# Mutations in a nanobody designed against a flavin reductase family protein

The target is a flavin reductase family protein from Hyphomicrobiales: MSHNDIPRDDHRLTAAPVPAASSVTASTYRSAMAQVAAPVHIITTLCGDGRYGMTATAVCSVTDTPPRLLVCINRSSQSYERFLESRILAVNTVAANQQELAATFAGAGGVKDMTERFGQGRWDALETGAPILADAIASFDCRLVDSTRQSSHDVLFCEVIALKTTANVPPLLYFDRRFTSLTS

The starting nanobody, numbered sequentially, is: QVQLVETGGGLVQAGGSLRLSCAASGSTSSIFLMGWFRQAPGKEREFVATILWSDDNTYYADSVKGRFTISRDNGKNMVYLQMHSLKPEDTAIYYCAARAAGAESSRDDFDYWGQGTQVTVSS

This is the structural model for those sequences.
């Protein structure tokens, strides 16, 4: 119901009181998180005879002893159940020149059909069978070892059992609600 | 907290043109992606066109490429679908849709939908 009424981004802060901020809302939180630049990934799985995947930024290294990362998955995603059923996934960190593929797996082309999504790009496999994106910055082939529910999302803890990297490829970033890359 | 209202639908002869408009209001600064979908009688809703909110990148269904153009009006929170060379198979209810930003979220569905506007193309 309530809307955040803070004037945004068109002026510098002053010594006078700024217009009152509303409480933290989903909208103000999303706006703030848009300013936290993040690498873009396509997370994938193989479940039964089908491939599933989606674009995500909520990936973090947990520890290297053993190699473990986490991924946050929205429970309303069309692929959510597939990740839990298969208990395998790959995290494919996207290169700057793969922006269109990342946009596709984020729904930008309106493509929800997984056969059509995976018809774009080149996909391999390592150990688990989860789709590995050719020429990604890095791909982490994982088994799900634990999970915890946090409201709308599950946090999936994944042990990395195989990986692949590509040298000299700049990353795709998400910043200010858009895809971007490093410029130097 | 985004509301979408479509206008511009109507009856047009085959080969004609029509322009749909979608006005967005509310928390529009959170929008990542906007677009158009359509649903013909007895069929599932299908993708027509989308545009990234901050870039001029546009995406079209194969069936409308070259005939339809999606655009946005900077500062008015409007998205348009310019339709040319209309065919009877373009007859459908056209829906405006928006997806909010939330890069930390693995989400690939649109969050907000308009009420739809009817487009009828007569032969």
């Amino acid at each position: 119901m309530s809307h955040n009424d803070i004037p945004r981004d068109d002026h510098r802060l002053t010594a006078a009181p700024v217009p009152a901020a509303s409480s933290v809302t989903a909208s103000t939180y999303r706006s703030a998180m848009a300013q936290v630049a993040a690498p873009v990934h396509i997370i994938t799985t193989l479940c039964g005879d089908g491939r599933y995947g989606m674009t995500a930024t909520a990936v973090c290294s947990v520890t290297d002893t053993p190699p473990r990362l986490l991924v946050c998955i929205n429970r309303s995603s069309q692929s959510y159940e597939r990740f839990l059923e298969s208990r395998i996934l790959a995290v494919n960190t996207v290169a700057a020149n793969q922006q269109e593929l990342a946009a596709t797996f984020a729904g930008a082309g309106g493509v929800k059909d997984m056969t059509e999504r995976f018809g774009q790009g080149r996909w391999d496999a390592l150990e688990t069978g989860a789709p590995i994106l050719a020429d990604a910055i890095a791909s982490f082939d994982c088994r799900l070892v634990d999970s915890t529910r946090q409201s709308s999302h599950d946090v999936l803890f994944c042990e990395v059992i195989a990986l692949k990297t590509t040298a000299n490829v700049p990353p795709l970033l998400y910043f200010d609600r858009r895809f971007t890359s490093l410029t130097s | 907290q985004v509301q979408l209202v479509e206008t511009g639908g109507g009856l047009v002869q085959a080969g004609g043109s029509l322009r749909l408009s979608c006005a967005a209001s509310g928390s529009t600064s959170s929008i990542f992606l906007m677009g158009w979908f359509r649903q013909a009688p007895g069929k599932e809703r299908e993708f027509v066109a989308t545009i990234l909110w901050s870039d001029d990148n546009t995406y079209y269904a194969d069936s409308v490429k070259g005939r339809f153009t999606i655009s946005r009006d900077n500062g008015k929170n409007m998205v348009y679908l310019q339709m040319h060379s209309l065919k009877p198979e373009d007859t459908a209810i056209y829906y405006c849709a928006a997806r909010a930003a939330g890069a930390e979220s693995s989400r690939d569905d649109f969050d907000y939908w308009g009420q739809g506007t009817q487009v009828t193309v007569s032969s």

All structures and binding effects here are computed predictions, not experimental findings.

## E104L

Glu104, in the binder's CDR3, only grazes the target around Met33 and Thr57. The predicted grip of the E104L variant tightens, and the mutation is kept. Leu104 packs against the target's Ala56, Thr57, Tyr174 and Phe179, and its backbone hydrogen-bonds to Thr57. This largely nonpolar patch probably suits leucine better than a carboxylate, which is costly to strip of water.

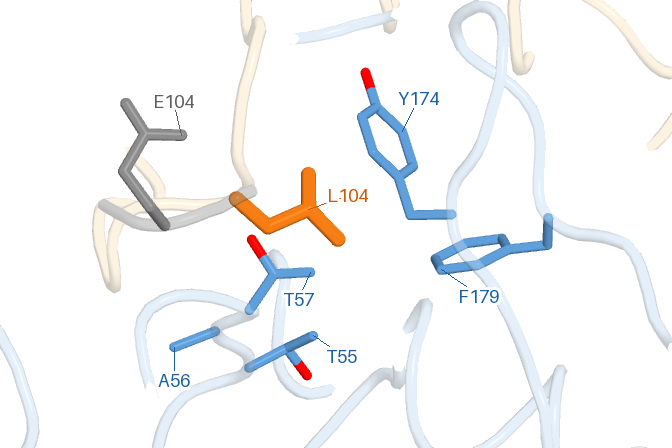
E104L, with the old side chain in gray, the new in orange, and target residues including Thr57, Tyr174 and Phe179 in blue. Only one of the repeated predictions is pictured each time, with dashes for its possible hydrogen bonds; only those that persist from model to model count as bonds in the text.

## S30R + A101M + G102L

In CDR1, Ser30 hydrogen-bonds to the target's Arg30. In CDR3, the Ala101 backbone bonds to target Tyr174, and Gly102 lies loosely near target Met33. Carrying these mutations, the binder is predicted to bind far worse than the best design so far. No reliable pose emerges. Placing arginine beside arginine may be unfavorable, but its effect cannot be separated from the others.

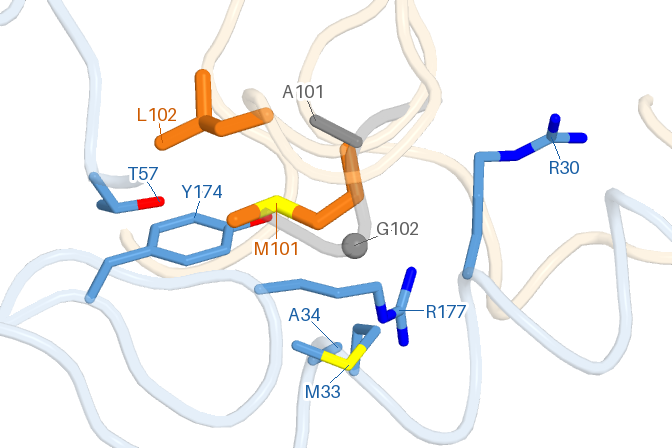
G102L and A101M laid onto the earlier pose, near target Arg30, Met33 and Tyr174.

## S27Q + L104P + S105D + D108I

Binder Ser27 hydrogen-bonds to target Ser27, Leu104 occupies the nonpolar patch, and Ser105 rests on target His153. Binder Asp108 bonds to the target's Gln78 and forms a salt bridge with its Arg117. The variant's predicted affinity comes out far behind, and its placement is uncertain. Proline lacks a backbone amide hydrogen and isoleucine cannot form a salt bridge, so either could contribute.

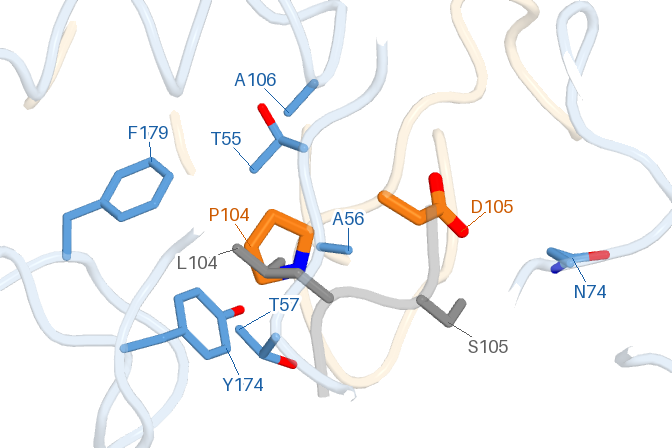
L104P and S105D, with target Thr57, Asn74, Tyr174 and Phe179.

## F32P + Y59L + L104N + S105G

The binder's Phe32 and Leu104 share target Tyr174 and Phe179. Its Tyr59, in CDR2, lies on target Ala108 and Gly109, and its Ser105 on His153. With all four replaced, the binder is expected to bind much more loosely. The model finds no dependable pose, plausibly because several packing groups are removed at once.

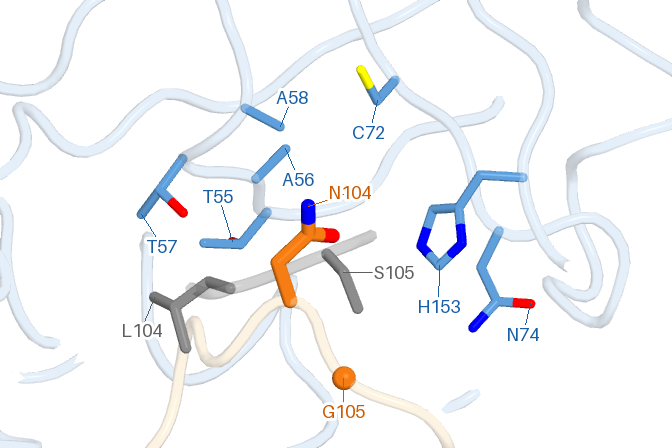
L104N and S105G, with target Thr57, Asn74 and His153.

## A103Y

Binder Ala103 makes only faint contact with the target's Met33 and Thr57. In the A103Y variant, the predicted hold is essentially unchanged, and E104L remains the best design so far. The tyrosine packs on Met33, suggesting room for a ring but little reward for this contact alone.

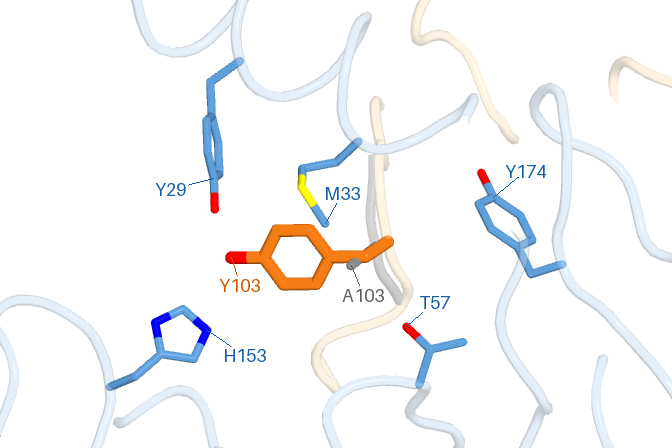
A103Y, with target Tyr29, Met33 and Thr57.

## S29D + R99I + A103Y + S106G

Binder Ser29 hydrogen-bonds to the target's Ser31 and Arg177, and binder Arg99 to the backbone of target Ala106. Ala103 makes little contact, while binder Ser106 packs on target Met54 and bonds to the Thr55 and Asn74 backbones. The variant forms a stronger predicted interaction than the best design so far, and all four mutations are carried forward.

Asp29 retains the backbone bond to Arg177, Ile99 gives up its predecessor's bond, and Tyr103 packs on target Tyr29 and Met33. Gly106 keeps the Thr55 bond and adds one to target Ser77, perhaps because glycine lets the loop settle differently. Since A103Y alone is neutral, the gain appears to need at least one of the other mutations.

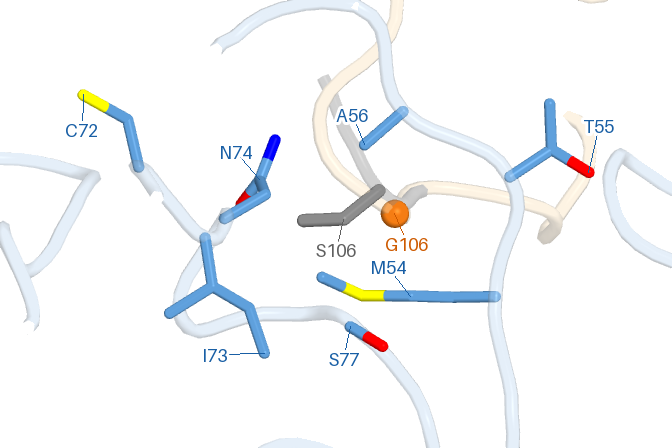
S106G, with target Met54, Thr55, Asn74 and Ser77.

## A101V

Binder Ala101 bonds through its backbone to target Tyr174. The modelled grip of the A101V variant neither tightens nor loosens appreciably, so alanine stays. Valine loses that bond while the binder's Tyr103 gains contact with target Ala58, changes that may offset each other.

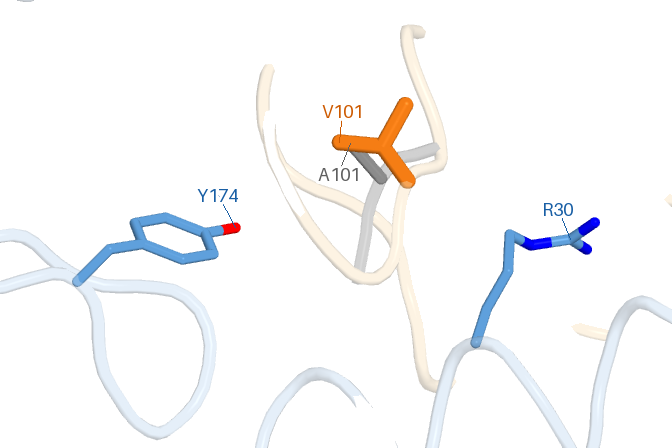
A101V, with target Arg30 and Tyr174.

## D29S + A101P + L104A

The backbones of binder Asp29 and Ala101 bond to target Arg177 and Tyr174, respectively, and Leu104 packs across the nonpolar patch. Carrying these mutations, the binder is predicted to bind far worse than the best design so far. Ser29 preserves its bond, whereas Pro101 does not. Ala104 still bonds to target Thr57 but loses the packing. As A101V forfeits the Tyr174 bond harmlessly, the emptied patch is a likelier cause, though proline's rigidity or the lost charge may also matter.

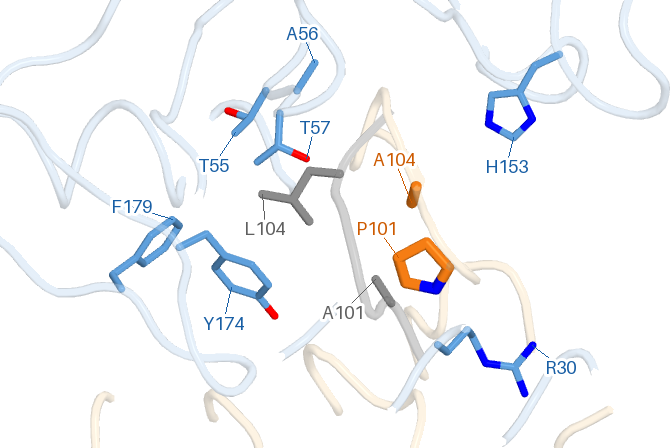
L104A and A101P, with target Arg30, Thr57, Tyr174 and Phe179.

## D108G

Binder Asp108 bonds to the target's Gln78, touches its Ala106 and pairs with its Arg117. The predicted affinity of the D108G variant comes out behind that of the best design so far. Glycine loses these interactions and scarcely reaches Arg117. This single mutation supports a real role for the carboxylate, although added loop flexibility could contribute.

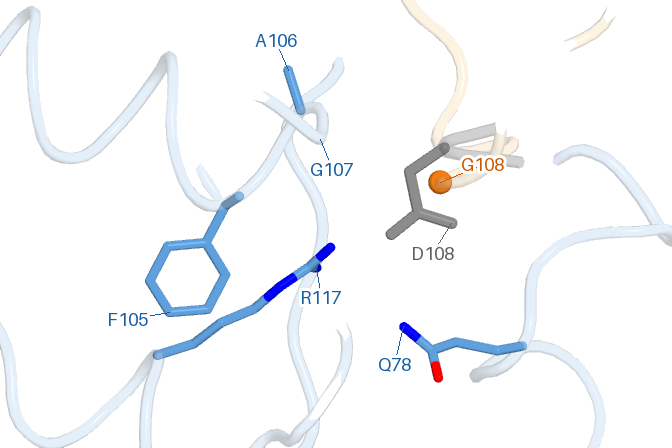
D108G, with target Gln78, Ala106 and Arg117.

## D55Y + N57F + L104R + D108F

In CDR2, Asp55 bonds to target Gln99, and Asn57 brushes target Glu100. Binder Leu104 and Asp108 supply the packing and salt bridge already described. Once mutated at these positions, the binder is expected to bind much more loosely, and no credible pose results. A charge in the nonpolar patch and the loss of Arg117's partner are both plausible causes.

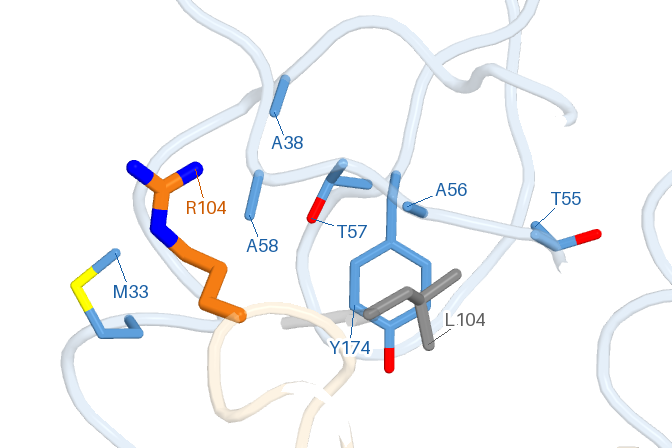
L104R laid onto the earlier pose, near target Met33, Thr57 and Tyr174.

## G102F

Binder Gly102 forms a backbone hydrogen bond with target Ala34. In the G102F variant, the predicted hold is stronger, and the mutation is retained. The ring packs against Tyr29, Arg30 and Met33 on a target helix, probably covering surface that glycine leaves bare. The binder's Asp29 also gains salt bridges to target Arg30 and Arg177, while some hydrogen bonds elsewhere disappear. The earlier G102L came with other mutations, so it does not show that bulk here is harmful.

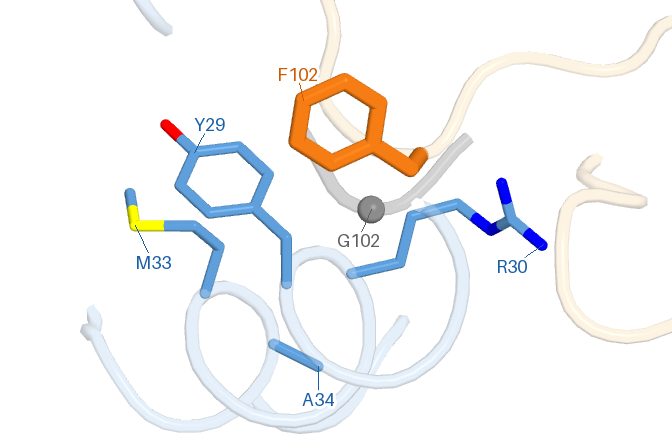
G102F, with target Tyr29, Arg30, Met33 and Ala34.

## S54N + R107G + D109E

Binder Ser54 bonds to the target's Arg177 and Arg178. Binder Arg107 has little contact, and Asp109 forms a salt bridge with target Lys112. The variant's modelled interaction is stronger than that of the best design so far, which it replaces. Asn54 keeps the Arg177 contacts, and Gly107 remains marginal. Glu109 preserves the salt bridge and also reaches target Ser77 and Gln78, while binder Tyr103 gains target Ala38 and Thr57. Glutamate's extra length may help, but no mutation is tested alone.

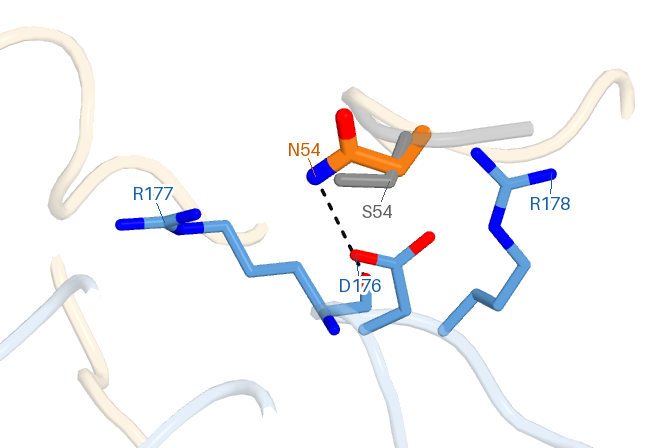
S54N, with target Asp176, Arg177 and Arg178.

## S30F + F102G + E109I + F110N

Binder Ser30 touches target Arg30, and Phe102 covers the same helix. Binder Glu109 pairs with target Lys112, while Phe110 barely meets the target. The variant's predicted grip loosens greatly. Phe30 packs on target Ser27 and Arg30, and Asn110 makes no lasting contact. Gly102 loses the helix packing and Ile109 the salt bridge. Reversing the favorable G102F probably accounts for part of the decline.

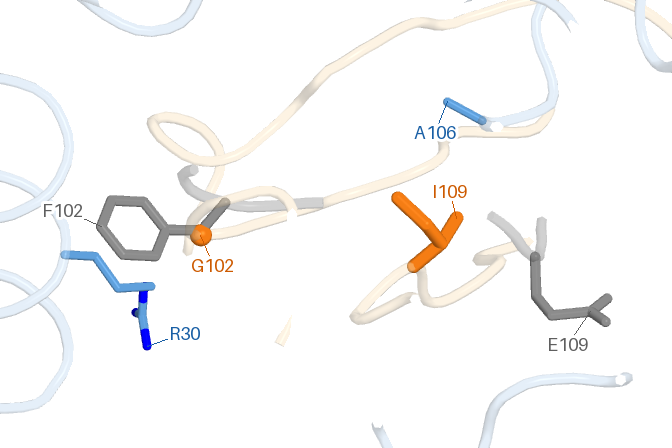
E109I and F102G, with the old binder laid onto the new pose, near target Arg30 and Ala106.

## M34V

Met34, in CDR1, has no persistent contact with the target. Carrying M34V, the binder is predicted to bind much like the best design so far, and methionine is retained. Valine makes no lasting contact either, consistent with a position outside the interface.

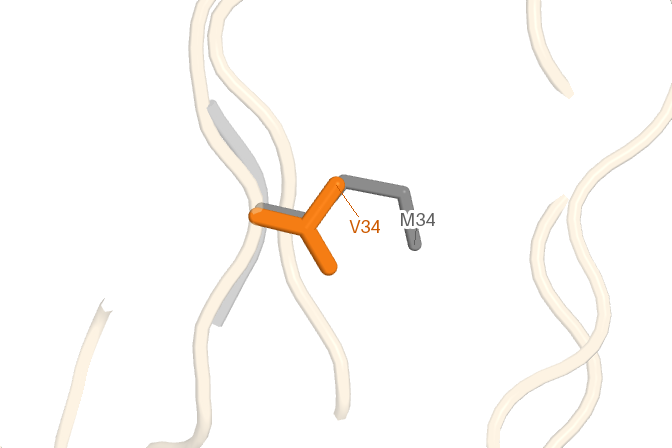
M34V, with no target residue close enough to draw.

## S27E + F32W + D55W + Y59R

Binder Ser27 and Asp55 only skim the target. Phe32 packs on the target's Ala106, Tyr174 and Phe179, while Tyr59 bonds to its Glu100 and lies on its Ala108 and Gly109. The variant's predicted affinity comes out behind. Glu27 remains peripheral, but Trp32 adds a bond to Ala106, Trp55 packs on target Gln99, Arg178 and Phe179, and Arg59 forms a salt bridge with Glu100. Although binder Tyr103 and Ser105 lose some packing, the contacts do not readily explain the decline.

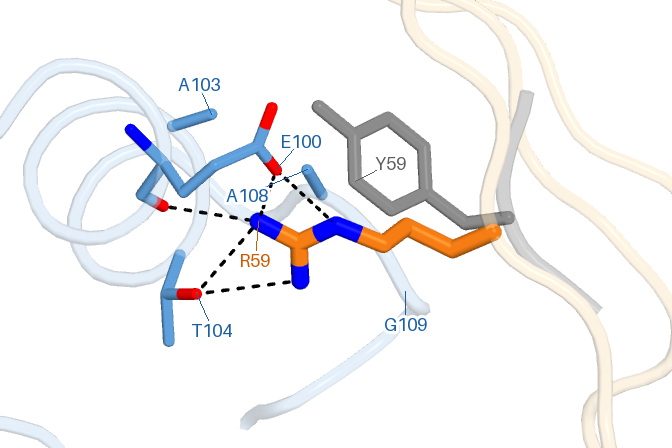
Y59R, with target Glu100, Thr104, Ala108 and Gly109.

## The resulting design and the target's preferences

The best design overall carries S29D + S54N + R99I + G102F + A103Y + E104L + S106G + R107G + D109E. Its interface is modelled with confidence, and its predicted binding is far better than that of the starting nanobody.

Its sequence is: QVQLVETGGGLVQAGGSLRLSCAASGSTDSIFLMGWFRQAPGKEREFVATILWNDDNTYYADSVKGRFTISRDNGKNMVYLQMHSLKPEDTAIYYCAAIAAFYLSGGDEFDYWGQGTQVTVSS

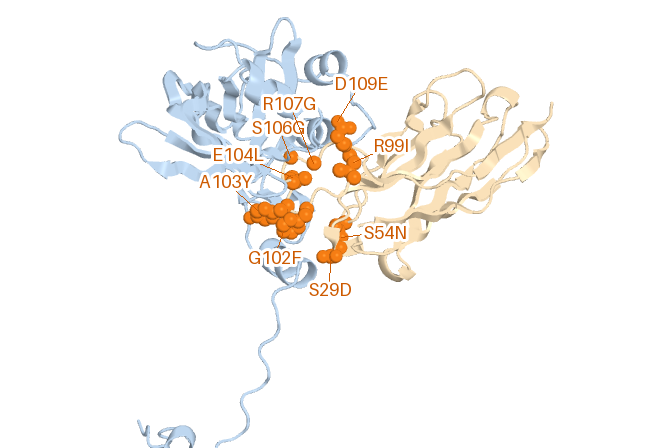
The final complex, with the target in pale blue, the binder in pale orange, and side chains that differ from the start as orange spheres.

The predictions favor a hydrophobic CDR3 center: leucine at binder position 104 against target Thr57, Tyr174 and Phe179, and phenylalanine at 102 against Tyr29, Arg30 and Met33. Around it they favor acidic side chains, with binder Asp108 facing target Arg117 and, on less direct evidence, Glu109 facing Lys112 and Asp29 facing Arg30 and Arg177. The binder's Phe32, Tyr59 and Tyr103 supply further aromatic packing, though none is shown to help by itself.

The models argue against removing the ring at binder position 102 or the charge at 108. Small, polar, charged or proline replacements for Leu104 also fare poorly, although always in combination with other mutations. Valine at 34 or 101 makes little difference, and extra contacts alone do not ensure better predicted binding.